Review of nanobody designs against a bacterial SCP2 domain-containing protein

The target is an SCP2 domain-containing protein from Gammaproteobacteria, and the sequence used may be a single domain of it. The binder is a nanobody of 118 residues. Both chains are numbered sequentially from their first residue, so the nanobody numbers do not follow an antibody numbering scheme.

Target sequence: MDDDQLIAKLRARFDAEAAENVSAIYQFDLDDVEDYHMTIDHGSLDIQPGRHPDPSVTISSDTTTLMALVKKELNAMQALLTGKVKVKGDIGLASRLPKLFSRSSP

Starting nanobody sequence: QVQLVESGGGLVQAGGSLRLSCVVSGSDLDEFDVGWYRQAPGKQRELVAAILKGGTPQYVDSVKGRFTISKDNAKKTVYLQMNSLKPEDTADYFCNLDDDDNPDINVWGQGTQVTVSS

The site on the target combined a greasy patch with a charged and polar rim. M77, L80 and L81 on one helix and I91 on another supplied most of the hydrophobic surface. Around them lay K72 and N75 in a loop, Q78 on the first helix, V87 and K88 on a strand, and S95, R96, P98 and K99 toward the end of the second helical stretch.

In the starting nanobody, framework residues Y37, L47 and W108 covered much of the greasy patch. D33 in CDR1 hydrogen-bonded to N75 and rested against M77. In CDR2, L52 lay against M77 and Q78, while Q58 hydrogen-bonded to Q78. CDR3 brought acids to the basic rim, with D100 forming a salt bridge to K72 and D104 one to K99.

Structures and outcomes alike were computed: a structure prediction model was run on each design, and its interface scores were compared to judge each mutation, with nothing measured in a laboratory. Every design below carried one mutation on the working design, meaning the best predicted binder up to that point.

1. The first design carried V34T in CDR1. V34 sat at the edge of the interface, with only slight contact to the target's M77. Predicted affinity was essentially unchanged, and the working design stayed as it was. T34 kept the same light contact with M77. The two side chains are similar in size, which probably explains why the added hydroxyl made little difference.

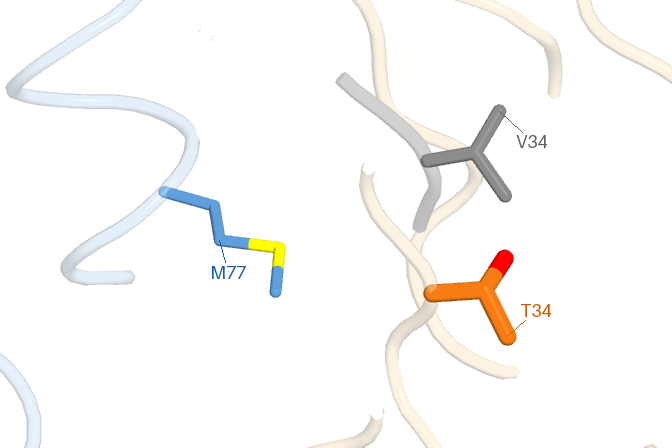
Close-up of V34T near the target's M77, with the old side chain in gray, the new one in orange and the target in blue. These views use one predicted model apiece and draw its polar contacts as dashes; the text goes by what most predictions agree on, which may be fewer bonds.

2. The next mutation was L52F in CDR2. L52 lay against M77 and Q78 of the target. The result was a poorer predicted binder, and L52 was retained. The model did not settle on a reliable placement for this variant, so no new contacts can be read from it. A likely reason is that the bulkier, flat phenyl ring fitted less well in the space leucine had filled.

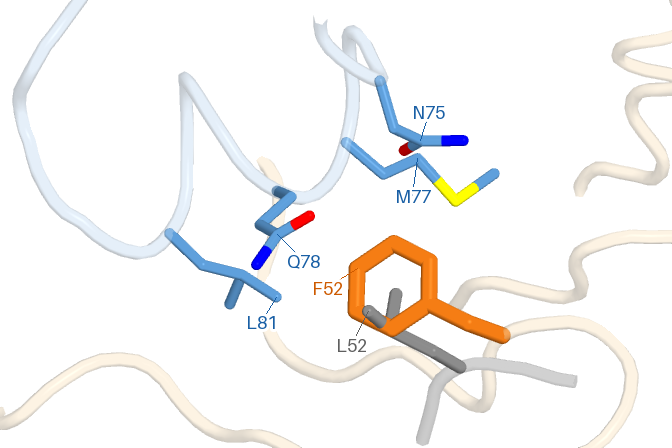
Close-up of L52F with the target's N75, M77, Q78 and L81.

3. A50W, also in CDR2, replaced one of the smallest side chains with the largest. A50 only grazed M77 and L81. There was a large predicted loss, and the mutation was not kept. The prediction gave no dependable arrangement of the two chains. The probable cause is size: a small residue close to the target leaves little room for an indole.

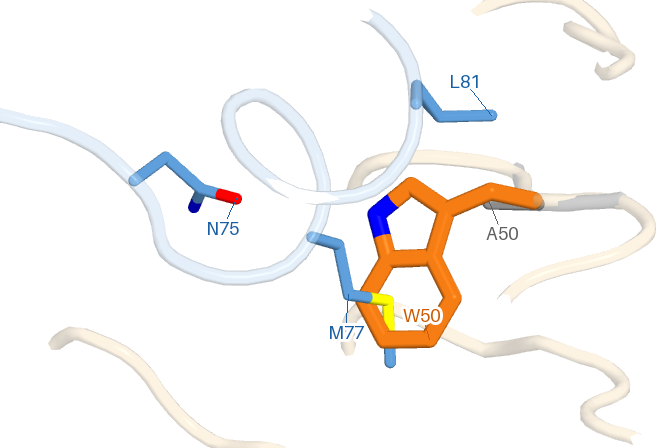
Close-up of A50W, laid onto the pose of the earlier design, with the target's N75, M77 and L81.

4. Q58D changed a CDR2 residue that hydrogen-bonded to the target's Q78 and rested on L81. Predicted affinity held level, so Q58 remained in the working design. D58 still lay against L81 but no longer showed the hydrogen bond to Q78, while P103 in CDR3 picked up a contact with P98. Aspartate is shorter than glutamine, which may be why it fell short of Q78.

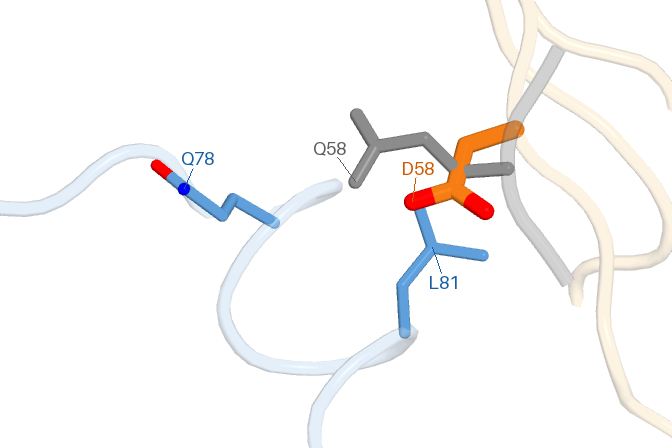
Close-up of Q58D with the target's Q78 and L81.

5. Y59F removed a hydroxyl from CDR2. Y59 had only a marginal contact with L81. The design scored about the same as its parent and was not carried forward. F59 touched L81 just as lightly. The hydroxyl had made no listed contact with the target, so its loss would be expected to matter little.

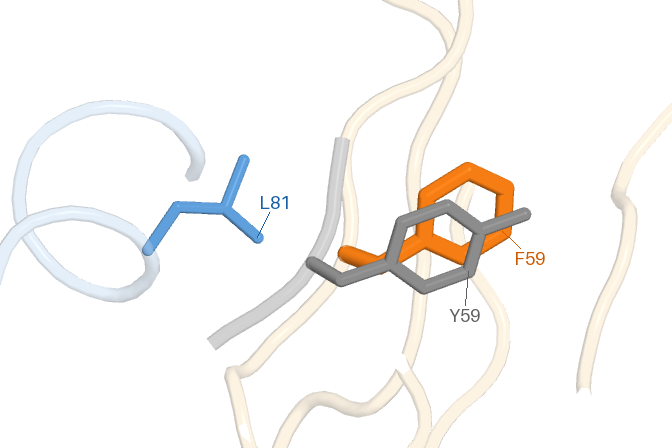
Close-up of Y59F with the target's L81.

6. D104W exchanged an acid in CDR3 for a large aromatic. D104 both rested on K99 and formed a salt bridge with it. No meaningful change in predicted affinity followed, and D104 stayed. W104 lay against K99 without the salt bridge. Contact with the broad indole may have made up for the lost charge pairing.

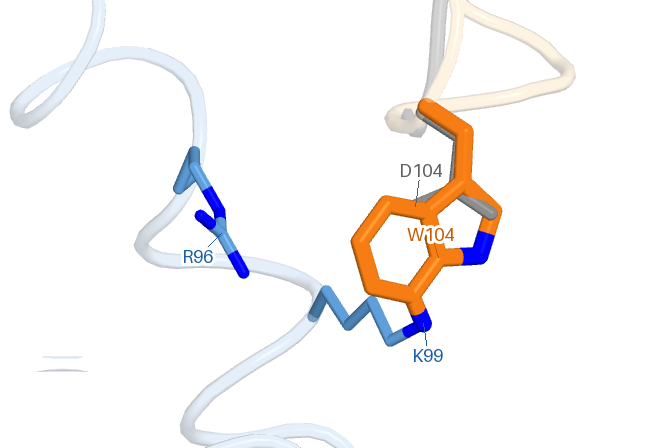
Close-up of D104W with the target's R96 and K99.

7. D33R reversed the charge at a CDR1 position. D33 hydrogen-bonded to the target's N75 and sat against M77. This was a far poorer predicted binder, and D33 was kept. No trustworthy pose emerged, so the fate of the N75 contact is unknown. Arginine is both much longer than aspartate and oppositely charged, and either difference could have disturbed this spot.

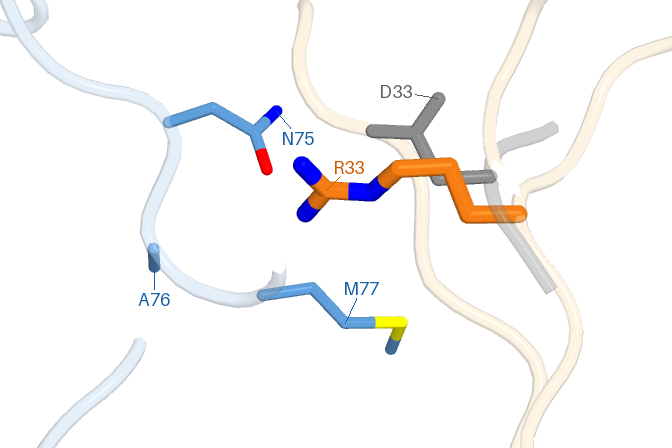
Close-up of D33R with the target's N75, A76 and M77.

8. V34P returned to the CDR1 position beside M77, where valine made only a faint contact. Predicted affinity decreased sharply, and V34 stayed in place. The model could not place this variant with confidence. Because valine touched so little of the target, the likelier problem lies within the nanobody: proline restricts the backbone and cannot donate a backbone hydrogen bond.

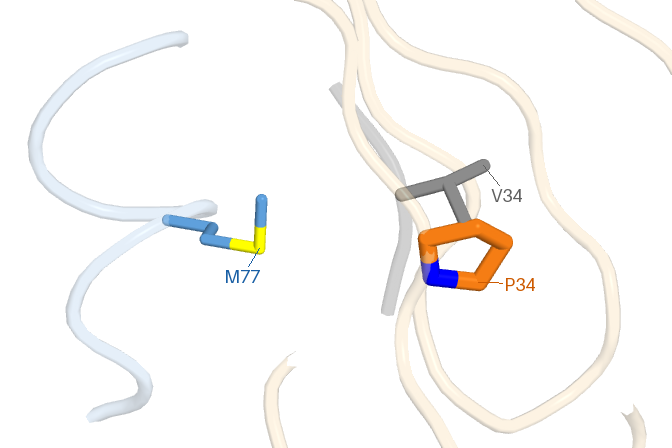
Close-up of V34P with the target's M77.

9. P103E put an acid in CDR3 where proline had rested on K99. The predicted outcome was level with the working design, which did not change. E103 made only light contact with K72 and K99, and neighboring D104 no longer lay against K99. The new negative charge was near two lysines, but any benefit may have been offset by the looser contacts around it.

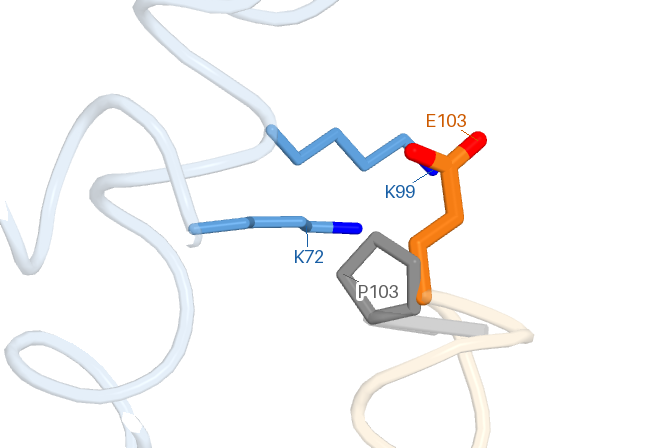
Close-up of P103E with the target's K72 and K99.

10. D99Y introduced an aromatic into the acidic stretch of CDR3. D99 was only just within reach of K72. Predicted affinity did not move appreciably, and D99 was retained. Y99 had the same slight contact with K72. A larger ring probably added little here because it found no new surface on the target.

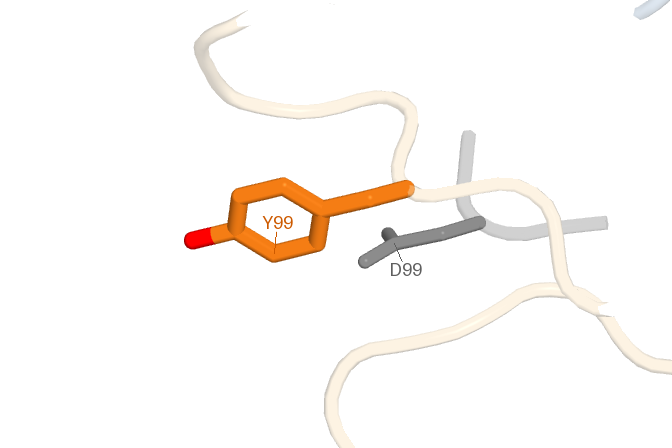
Close-up of D99Y, where no target residue is close enough to be drawn.

11. D98Y made the same kind of exchange one position earlier in CDR3. D98 had only a weak contact with M77. This was a better predicted binder, and D98Y became part of the working design. Y98 settled against S95, and the backbone of D101 gained a hydrogen bond to K72, although N96 lost its contact with M77. The tyrosine ring probably helped by covering more of the target than the aspartate had.

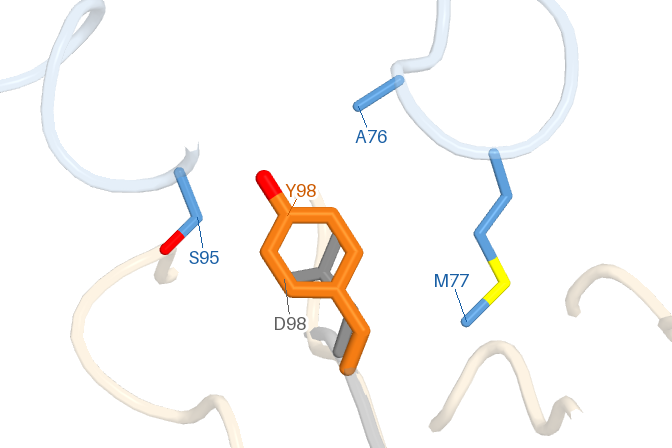
Close-up of D98Y with the target's A76, M77 and S95.

12. With Y98 in place, N96I placed a greasy side chain in CDR3. N96 by then touched M77 only lightly. Predicted affinity was much the same, so N96 remained. I96 was no closer to M77. Y98 gained a contact with M77, but Q58 lost its contacts with Q78 and L81, and D101 lost its backbone hydrogen bond to K72. These exchanges may have roughly cancelled.

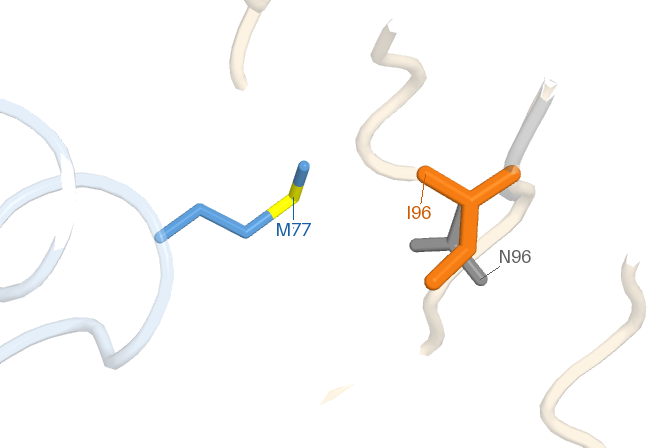
Close-up of N96I with the target's M77.

13. Y59I tested a branched aliphatic side chain at the CDR2 position near L81, where tyrosine made a marginal contact. The design was predicted to bind about as well as its parent, and Y59 was kept. I59 had no lasting contact with the target. Since tyrosine had contributed little contact, there was probably little to lose.

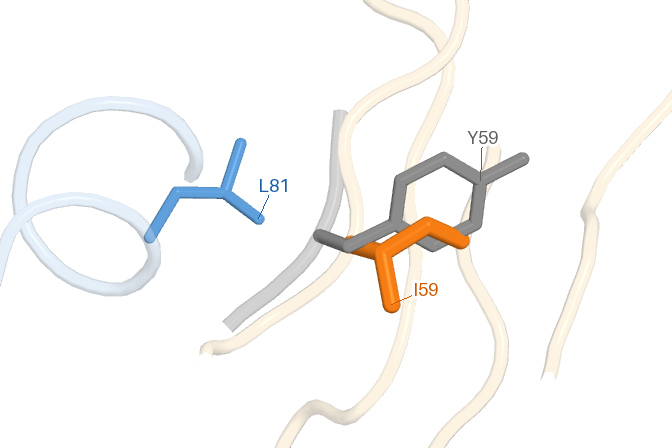
Close-up of Y59I with the target's L81.

14. D100S removed a negative charge from CDR3. In the working design, the listed contact of D100 was a hydrogen bond from its backbone to K72, no longer the salt bridge seen at the start. The mutation brought a predicted gain and was carried forward. S100 made only light contact with K72 and N75, which does not explain the improvement. One possibility is that a smaller, uncharged residue eased repulsion within the acid-rich loop.

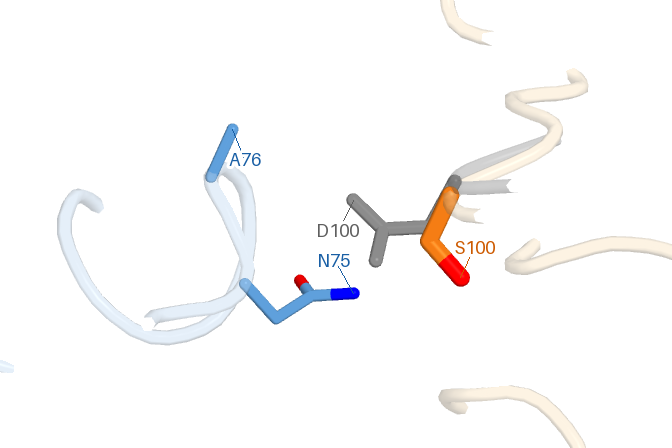
Close-up of D100S with the target's N75 and A76.

15. P103D tried the shorter acid at CDR3 position 103, where proline now lay against P98. Predicted affinity decreased, and P103 was retained. The D103 side chain formed a hydrogen bond to the backbone of K99, and N96 regained contact with M77. Against that, D101 lost its backbone hydrogen bond to K72 and the contact with P98 was gone. The new polar contact apparently did not repay those losses.

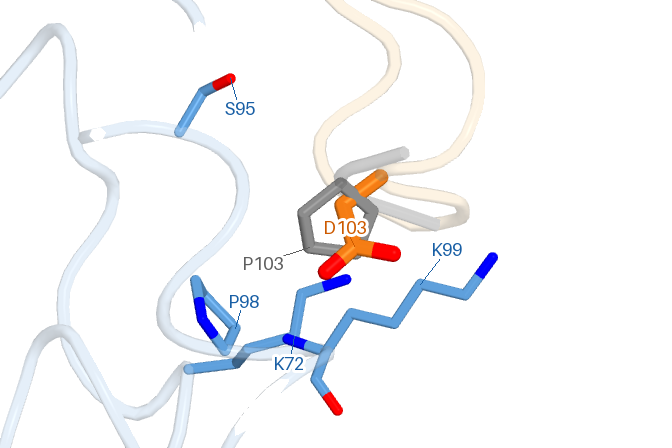
Close-up of P103D with the target's K72, S95, P98 and K99.

16. D33L replaced the CDR1 acid with a hydrophobic residue of similar size. D33 still hydrogen-bonded to N75 and sat against M77. The predicted loss was large, and D33 stayed. No reliable pose was found. Leucine could in principle suit M77, but it cannot hydrogen-bond to N75 through its side chain, which may be what counted.

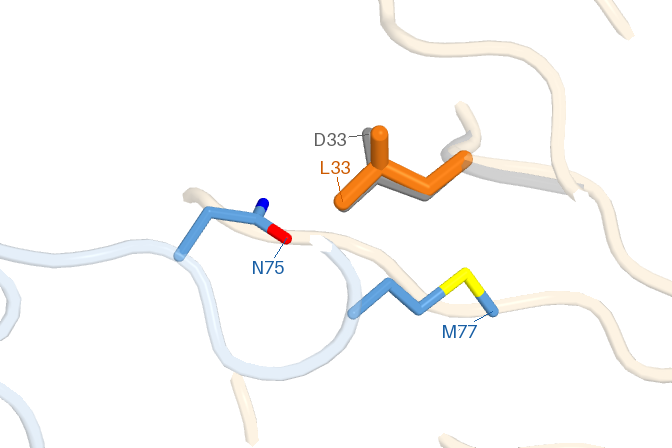
Close-up of D33L, laid onto the pose of the earlier design, with the target's N75 and M77.

17. N106F brought an aromatic ring to the end of CDR3. N106 had hydrogen-bonded to S95. The design was a better predicted binder, and F106 joined the working design. F106 lay across I91, G92 and S95, while the Y98 side chain gained a hydrogen bond to the backbone of S95. P103 moved from P98 to K99, and D101 lost its backbone hydrogen bond to K72. Greasy contact with I91 probably outweighed the polar contact given up.

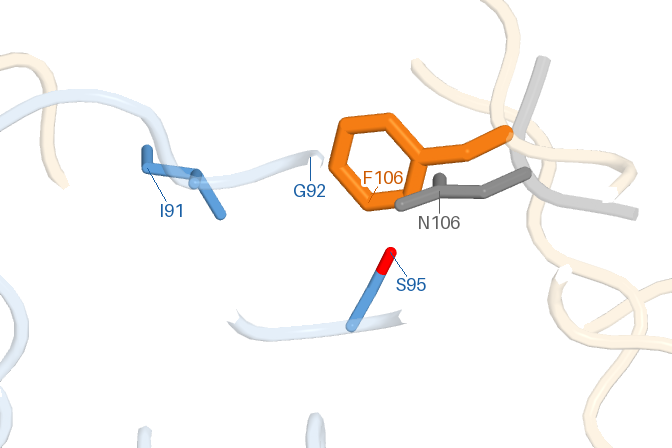
Close-up of N106F with the target's I91, G92 and S95.

18. Q58E placed a longer acid at the CDR2 position where Q58D had been tried in the starting background. Q58 was now only lightly touching Q78 and L81. Predicted affinity increased, and E58 was adopted. E58 hydrogen-bonded to Q78, while S100 gained contacts with K72 and P98, and P103 one with R96. Glutamate's extra length over aspartate may have helped it reach Q78, though the two acids were tested in different backgrounds.

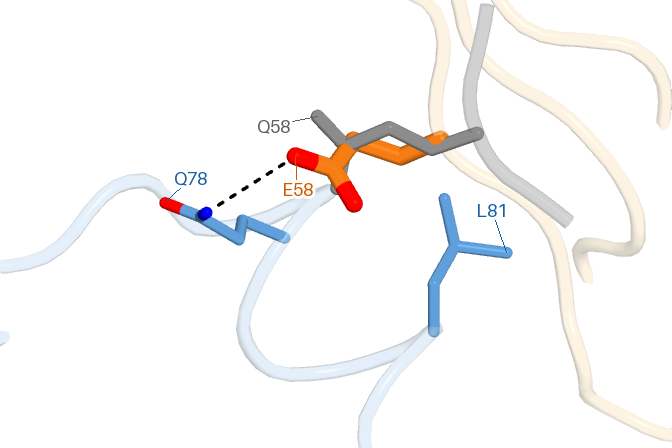
Close-up of Q58E with the target's Q78 and L81.

The best design overall was therefore the one carrying D98Y, D100S, N106F and Q58E. It was predicted to be a far better binder than the starting nanobody, with a confident modelled interface.

Final nanobody sequence: QVQLVESGGGLVQAGGSLRLSCVVSGSDLDEFDVGWYRQAPGKQRELVAAILKGGTPEYVDSVKGRFTISKDNAKKTVYLQMNSLKPEDTADYFCNLYDSDNPDIFVWGQGTQVTVSS

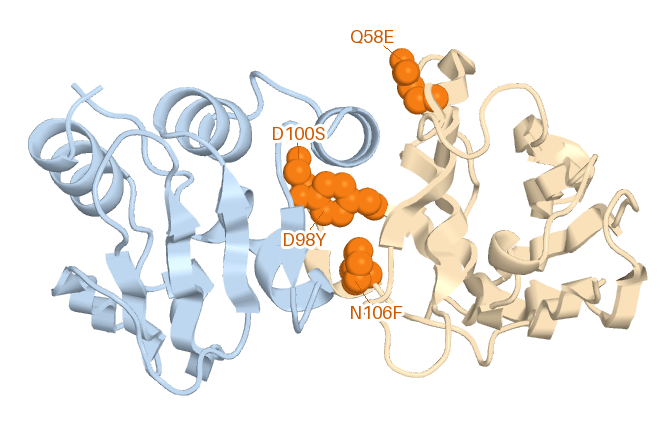
The whole final complex, with the target in pale blue, the nanobody in pale orange and the side chains that differ from the start as orange spheres.

What this target wants from a binder, according to the predictions, is a greasy center with well-placed polar contacts around it. Framework residues Y37, L47 and W108 covered I91, M77, L80 and L81 in both the first and final models. They were never varied, so keeping them is a sensible default, not a tested rule.

In CDR1, the predictions favor aspartate at 33, facing N75 and M77; both arginine and leucine cost heavily. Position 34 accepted valine or threonine, but proline should be avoided. In CDR2, position 50 favors small alanine over tryptophan, and position 52 favors leucine over phenylalanine. Glutamate at 58 was favored in the later background, where it reached Q78, while aspartate brought no change in the original one. Position 59 tolerated tyrosine, phenylalanine and isoleucine, so it offers little leverage.

In CDR3, aromatics were favored at 98, beside S95, and at 106, against I91, G92 and S95. The same was not true everywhere: tyrosine at 99 and tryptophan at 104 changed little. Serine was favored over aspartate at 100, for reasons the contacts leave open. Proline remains the safer choice at 103, since glutamate gave no gain and aspartate did worse, although in different backgrounds. The basic rim of K72, R96 and K99 can pair with acids, as D101 and D104 did in the final model, but adding negative charge nearby was not enough by itself. The predictions favor shape and contact first, with charge placed only where it has a partner.